Designing a minibinder for a SUF system NifU family protein

A surface that mixes charged side chains with exposed hydrophobic ones poses a chemical problem: a binder must cover the greasy patches while replacing the water it strips from the polar groups. Here a 65-residue minibinder faces such a site on a bacterial SUF system NifU family Fe-S cluster assembly protein. The structures and binding changes all come from a computational model judging predicted interfaces, not from measurements.

Target: MTDLYQQTIVDHARRPRNFGPLPGANRSAEGTNPLCGDELILRLRLGDRIEAVAFEGAGCAVCLASASMMTLAVKDCSASEAARLMQRVRELVAGGNGANLGELESLKGVARYPARRKCALLAWRALEAALAGETTKVSTEL

Starting binder: MTEEEKRLAYEIAERFERIIEELYDLVEMLEEAGDEEGARRVMRVANIIEDPLFDHQAEYVYPDN

Predicted starting complex, target first:
């Protein structure tokens, strides 16, 4: 059977970490995935490093799990460290090597399903946008 | 749980997963055919089925809590 619904994915989808508002946020971005119906708002407090990050939204299990795991993985990263991590996640979901990604390795199951790759990357696209500016809106559609 | 009950629990989860996988294949076919609205609708169905699968897994397959 597929790797798509590993225990890690289900756990993060059902109990998303850092879910809710973020007091003191100085960066935010919205993201949508029209195919799947995913919608999220990412907020972060960015100093020299990502001090805090949270999200709100609704979506499929992969979208919520990816967002939840992302908030844990990027805490205390610099913007450049977060960008490198995002690139590694892009490679993982495209079928590439996922070594040393911790819980994010659970996203490897989406590689077989192009539509689910969009779900897995939405939070990361929102992160990229938030790090680049204040408020912006992104979409997974080409 | 008895061995028979465990076997059935895993079989049910496997059946859910196969159904969802078939829906993903159908989404790809609909996109190739240019039917973006149909692809969106079928994806929404697959998303709805996730909840009963996850409830079943939590109760019978991964009772780690």
């Amino acid at each position: 059977m597929t790797d798509l619904y590993q225990q890690t994915i289900v756990d993060h989808a059902r109990r998303p970490r850092n879910f809710g508002p973020l007091p003191g946020a100085n960066r935010s971005a919205e993201g949508t995935n029209p195919l799947c119906g995913d919608e999220l708002i990412l907020r972060l407090r960015l100093g020299d490093r990502i001090e805090a990050v949270a999200f709100e939204g609704a979506g499929c299990a992969v979208c919520l799990a990816s967002a939840s795991m992302m908030t844990l993985a990027v805490k205390d990263c610099s913007a450049s460290e977060a960008a490198r991590l995002m690139q590694r996640v892009r490679e993982l979901v495209a079928g590439g090597n996922g070594a040393n990604l911790g819980e994010l390795e659970s996203l490897k199951g989406v590689a077989r399903y192009p539509a689910r790759r969009k779900c897995a990357l939405l939070a990361w696209r929102a992160l990229e946008a938030a790090l680049a500016g204040e408020t912006t809106k992104v979409s997974t559609e080409l | 749980m008895t061995e028979e009950e465990k076997r059935l629990a895993y079989e049910i989860a496997e059946r859910f997963e196969r159904i969802i996988e078939e829906l993903y294949d159908l989404v790809e076919m609909l996109e190739e055919a240019g039917d973006e609205e149909g692809a969106r609708r079928v994806m929404r169905v697959a998303n709805i089925i996730e909840d009963p699968l996850f409830d079943h897994q939590a109760e019978y397959v991964y009772p780690d809590n």

Each round mutates the reference, the best binder so far, and is compared with it.

Q: Tyr24, in the binder's first helix, lies against target Leu4, Tyr113 and Arg116 and hydrogen-bonds to Tyr5 and Arg116. Will p.Tyr24Ser let the binder engage the target more strongly?

A: Yes, more strongly in the model, and the variant becomes the reference. Serine touches only target Tyr113, but binder Glu28, Glu31 and Met43 gain contacts, while Glu50 and Asp51 lose salt bridges. Removing the ring may let the helices settle closer.

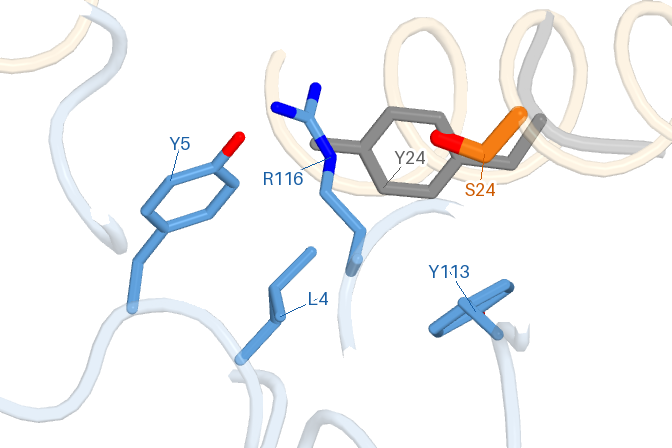
The p.Tyr24Ser site with target Leu4, Tyr5, Tyr113 and Arg116, showing the old side chain in gray, the new in orange and target residues in blue. The close-ups each come from a single predicted structure, whose polar contacts are dashed; the description keeps to bonds found in a majority of the models.

Q: Binder Glu50, in the second helix, nestles against target Tyr5 and Ala61, hydrogen-bonding to the former and to the latter's backbone. Is p.Glu50Lys worth pursuing for binding?

A: No, it is predicted to bind far worse. The model cannot place the variant reliably. Lysine cannot accept hydrogen bonds as a carboxylate does, and nearby target Arg116 probably repels it.

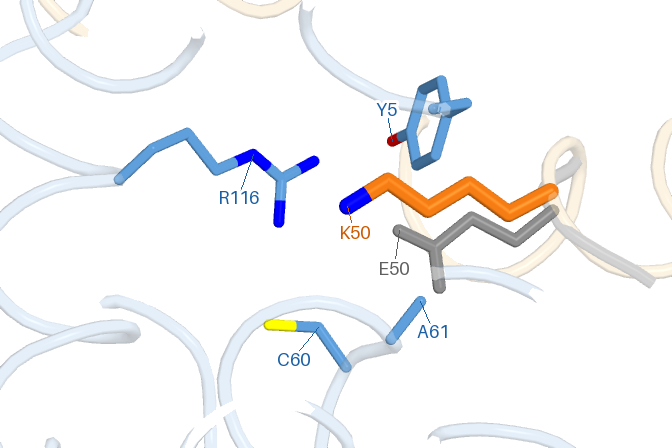
The p.Glu50Lys variant laid onto the reference pose, with target Tyr5, Cys60, Ala61 and Arg116.

Q: Binder Glu28, in the first helix, touches target Pro114 and hydrogen-bonds to the Ala115 backbone. Does p.Glu28Arg raise, lower or preserve binding?

A: It preserves predicted binding, and the reference stays. Arginine finds no lasting partner, while binder Glu50 and Asp51 regain their salt bridges. The glutamate's contacts seem dispensable.

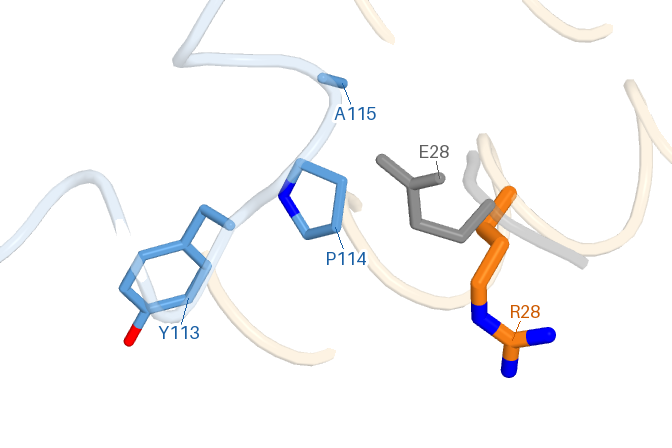
The p.Glu28Arg site with target Tyr113, Pro114 and Ala115.

Q: Binder Val27, in the first helix, rests on target Leu35. Is p.Val27Tyr affinity-enhancing, affinity-reducing or neutral?

A: It is predicted to be strongly affinity-reducing and is dropped. No dependable binding mode emerges, perhaps because a space suited to valine cannot hold an aromatic ring.

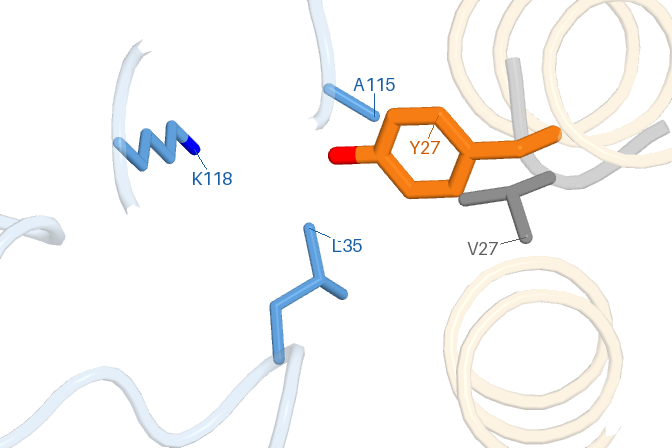
The p.Val27Tyr site with target Leu35, Ala115 and Lys118.

Q: Binder Phe54, in the second helix, covers target Tyr5, Val10, Arg14 and Ala61, and its backbone hydrogen-bonds to Arg14. How is binding affected by p.Phe54Tyr?

A: Negatively, in the prediction, so phenylalanine stays. Tyrosine loses the target Tyr5 contact and the backbone bond, and binder Asp55 loses its salt bridge to target Arg14. The added hydroxyl may crowd the site.

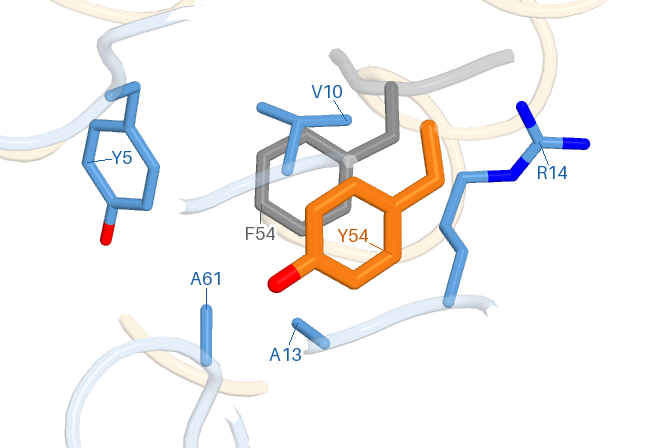
The p.Phe54Tyr site with target Tyr5, Val10, Ala13, Arg14 and Ala61.

Q: In the binder's second helix, Arg40 grazes target Pro34 and Leu35, while Asn47 hydrogen-bonds to target Arg116 and the Cys36 backbone. Will p.Arg40Leu with p.Asn47Tyr strengthen engagement?

A: No, the pair is expected to bind much less strongly and is discarded. The binder's placement becomes uncertain. Replacing asparagine's compact, hydrogen-bonding amide with a ring is a plausible cause, but neither mutation is tested alone.

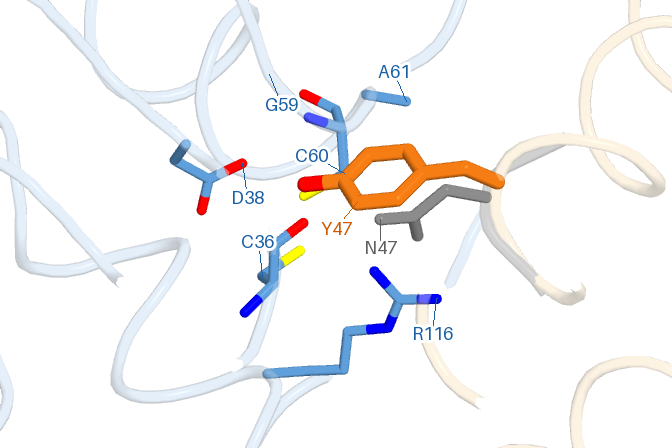
The p.Asn47Tyr site, with the variant laid onto the reference pose, near target Cys36, Cys60, Ala61 and Arg116.

Q: Binder Ala39, in the second helix, just brushes target Leu35. Is the p.Ala39Phe variant worth pursuing?

A: No, its computed binding is worse. The ring reaches target Leu35 and Ala115, but binder Glu31 loses its hold on that leucine and binder Arg44 parts from target Cys36. The extra bulk may displace its neighbors.

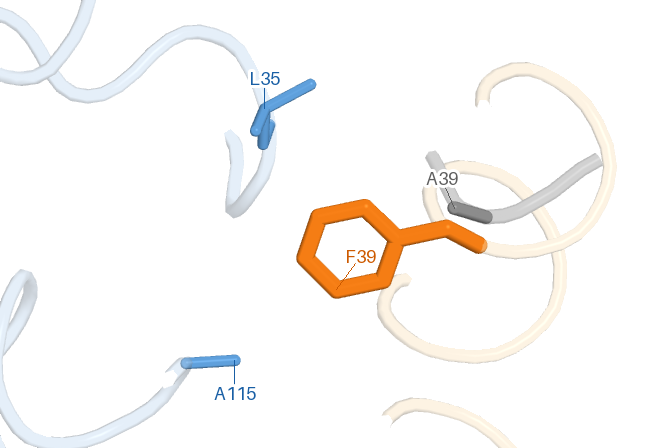
The p.Ala39Phe site with target Leu35 and Ala115.

Q: Binder Ala46, in the second helix, sits at the edge of contact with target Arg116. Does p.Ala46Ser raise, lower or preserve binding?

A: It raises predicted binding, making this the reference. Serine hydrogen-bonds to target Arg116, and binder Asp51 regains its salt bridge to target Arg14, though Glu28 and Phe54 of the binder each lose a hydrogen bond. The hydroxyl likely satisfies the arginine while adding little bulk.

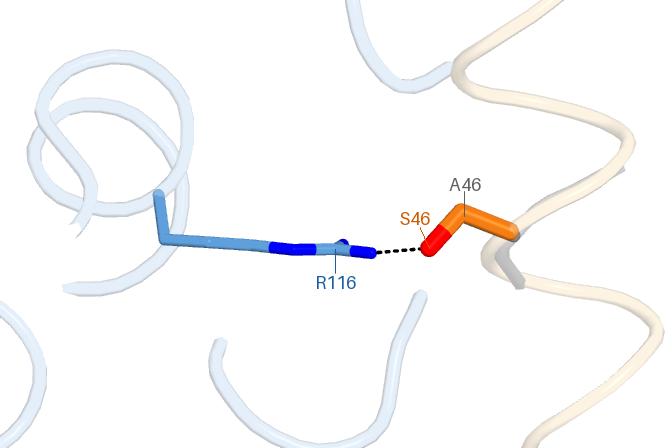
The p.Ala46Ser site with target Arg116.

Q: Binder Glu28 now touches only target Pro114. Would you classify p.Glu28Phe as affinity-enhancing, affinity-reducing or neutral?

A: It is affinity-reducing in the model and is set aside. Phenylalanine makes no stable target contact. Arginine also lacked one without penalty, so the cost may lie in exposing a hydrophobic ring to water.

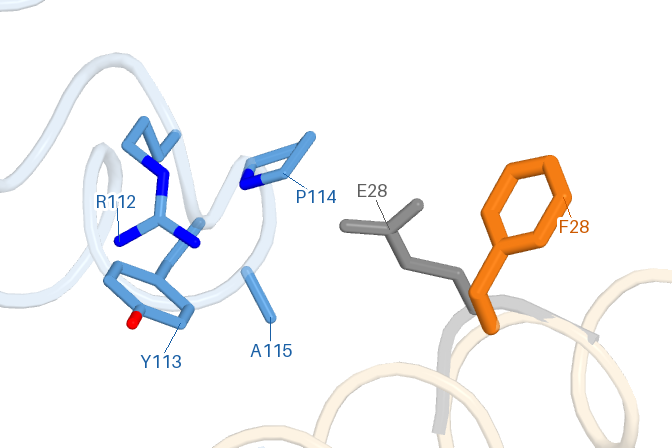
The p.Glu28Phe site with target Arg112, Tyr113, Pro114 and Ala115.

Q: Binder Glu17, in the first helix, touches target Met1 and Thr2, hydrogen-bonding to the latter's backbone. Binder Phe54 still covers target Tyr5, Val10, Arg14 and Ala61. How is binding affected by p.Glu17Met with p.Phe54Val?

A: Very positively, by prediction, and both enter the reference. Methionine lies against target Asp3 and Tyr5, while valine keeps only Arg14. Binder Gln57 now reaches target Val10, and binder Tyr62 meets target Gln6. The target's N-terminal segment may fit better, but neither mutation can be credited separately.

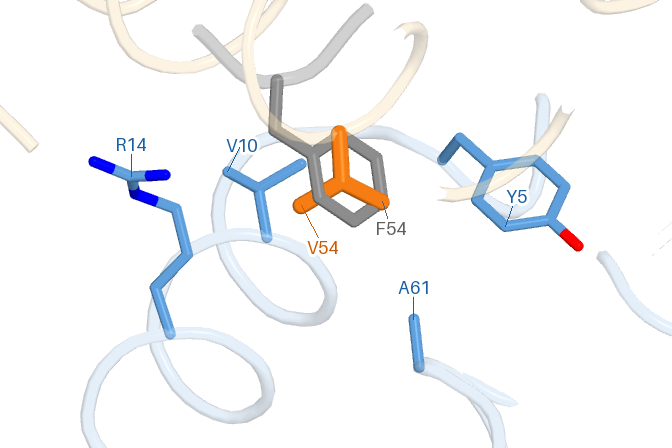
The p.Phe54Val site with target Tyr5, Val10, Arg14 and Ala61.

Q: Binder Glu50 retains its bonds to target Tyr5 and Ala61 and now forms a salt bridge with Arg116. Will p.Glu50Leu give stronger engagement?

A: No, modelled binding is far weaker, so glutamate stays. No credible pose is found. Leucine probably leaves the target's polar groups covered but without partners.

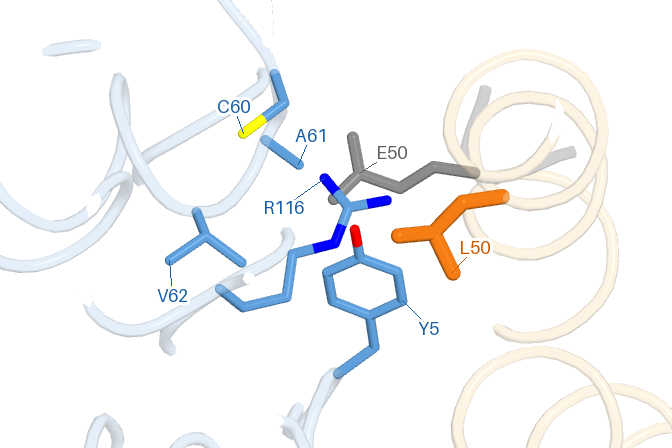
The p.Glu50Leu site with target Tyr5, Cys60, Ala61, Val62 and Arg116.

Q: Binder Ile20, in the first helix, leans on target Tyr5 and Tyr113. Is p.Ile20Leu worth pursuing for binding?

A: Yes, it is predicted to bind better and becomes the reference. Leucine touches the same tyrosines, and binder Asn65 gains a hydrogen bond to target Gln7. The contacts do not clearly explain the gain, though leucine generally favors helices more than isoleucine does.

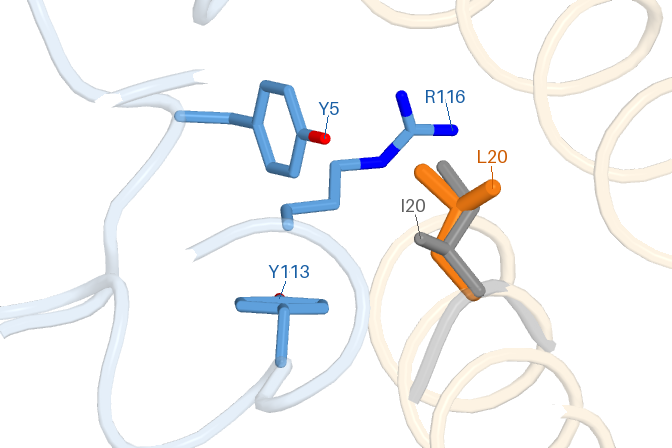
The p.Ile20Leu site with target Tyr5, Tyr113 and Arg116.

Q: Binder Glu50 still links target Tyr5, the Ala61 backbone and Arg116. Does p.Glu50Asp raise, lower or preserve binding?

A: It sharply lowers predicted binding and is rejected. Aspartate keeps the bonds to target Tyr5 and Arg116 but, one methylene shorter, misses Ala61. Together with lysine and leucine, this suggests that the site needs both charge and reach.

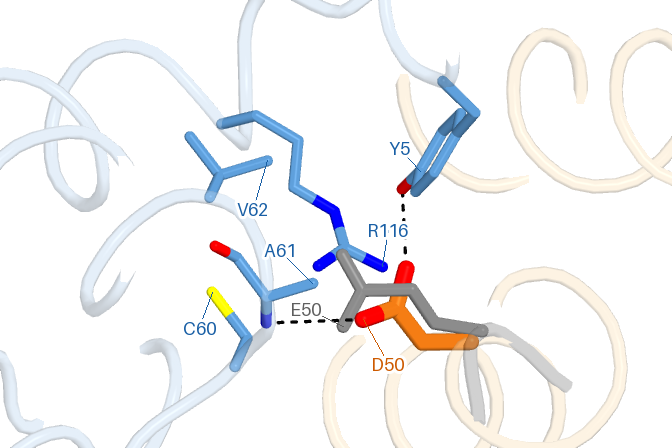
The p.Glu50Asp site with target Tyr5, Cys60, Ala61, Val62 and Arg116.

Q: Binder Glu28 continues to rest on target Pro114. Is p.Glu28Lys affinity-enhancing, affinity-reducing or neutral?

A: It is neutral in the model, and the reference stands. Lysine touches target Pro114 and Ala115, while binder Glu31 moves away from target Leu35 and the like-charged Glu141. The position seems to accept flexible side chains of either charge.

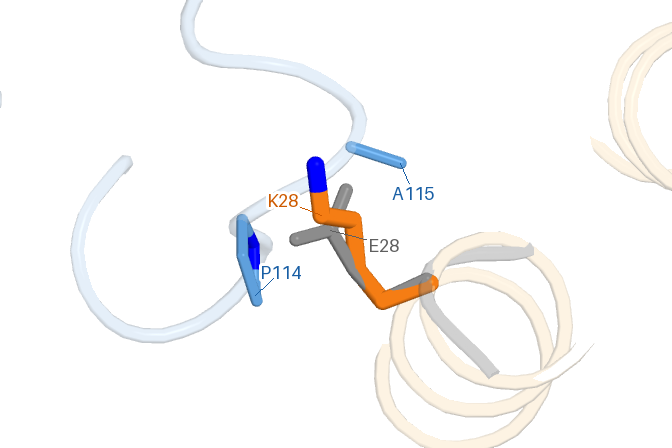
The p.Glu28Lys site with target Pro114 and Ala115.

Q: Asn65, ending the binder's terminal loop, hydrogen-bonds to the side chain and backbone of target Gln7 and touches Asp11. How is binding affected by p.Asn65Gln?

A: Predicted binding hardly changes, so asparagine stays. Glutamine touches both residues without the hydrogen bonds, which may be worth little at an exposed chain end.

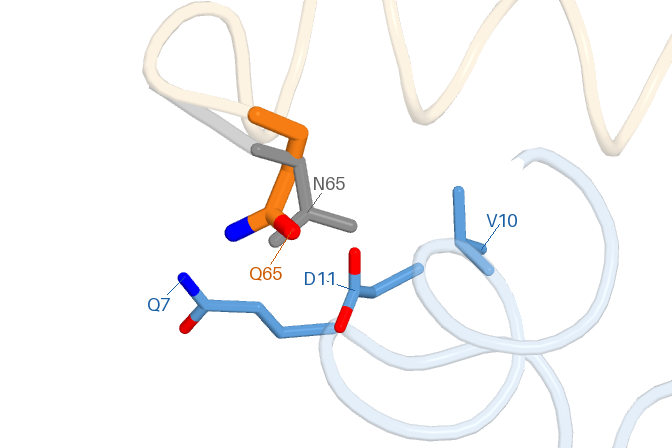
The p.Asn65Gln site with target Gln7, Val10 and Asp11.

Q: Binder Glu21, in the first helix, contacts target Arg112 and Tyr113, forming a salt bridge with the arginine. Will p.Glu21Lys let the binder engage more strongly?

A: No, about as strongly in the model, so it is not kept. Lysine retains both contacts and pairs with target Asp3, but sits near the like-charged Arg112. These effects may roughly cancel.

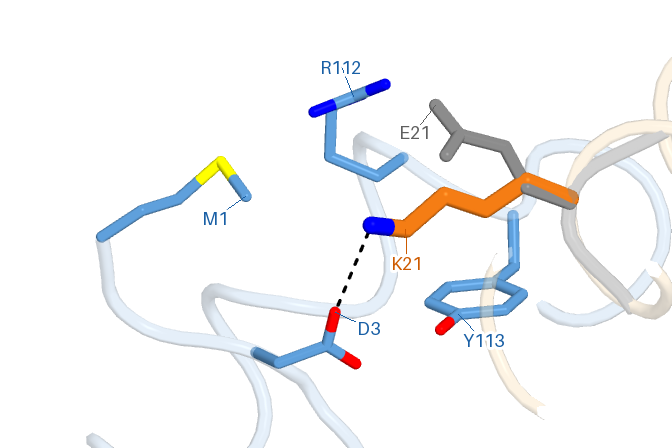
The p.Glu21Lys site with target Met1, Asp3, Arg112 and Tyr113.

The best design carries p.Glu17Met, p.Ile20Leu, p.Tyr24Ser, p.Ala46Ser and p.Phe54Val. It is predicted to bind far better than the starting binder, with a confidently modelled interface.

Final binder: MTEEEKRLAYEIAERFMRILEELSDLVEMLEEAGDEEGARRVMRVSNIIEDPLVDHQAEYVYPDN

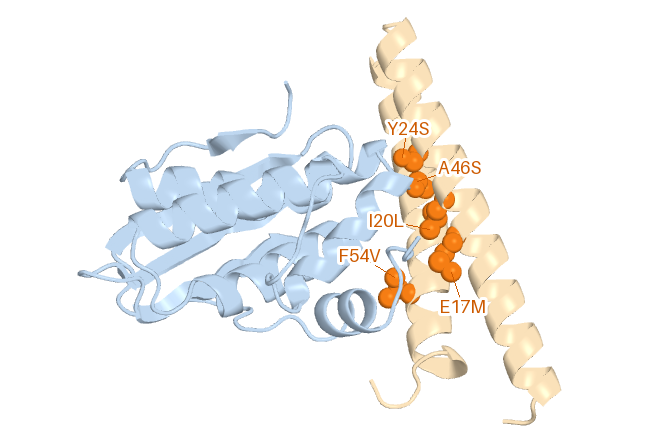
The final complex, with the target in pale blue, the binder in pale orange and side chains that differ from the start as orange spheres.

The predictions favor a polar center around target Arg116: glutamate at binder position 50, long enough to reach the target's Ala61 backbone as well as Tyr5, supported by binder Ser46 and probably Asn47. Around it they favor modest side chains on the binder: Leu20 against target Tyr5 and Tyr113, a small Ser24, Val27 against target Leu35, and Met17 and Val54 as a pair facing target Tyr5 and Arg14 respectively.

Binder positions 21 and 28 appear to tolerate either charge, and position 65 either amide. The predictions disfavor shortening, neutralizing or reversing the charge of binder Glu50, and placing tyrosine at binder positions 24, 27 or 54 or phenylalanine at 28 or 39.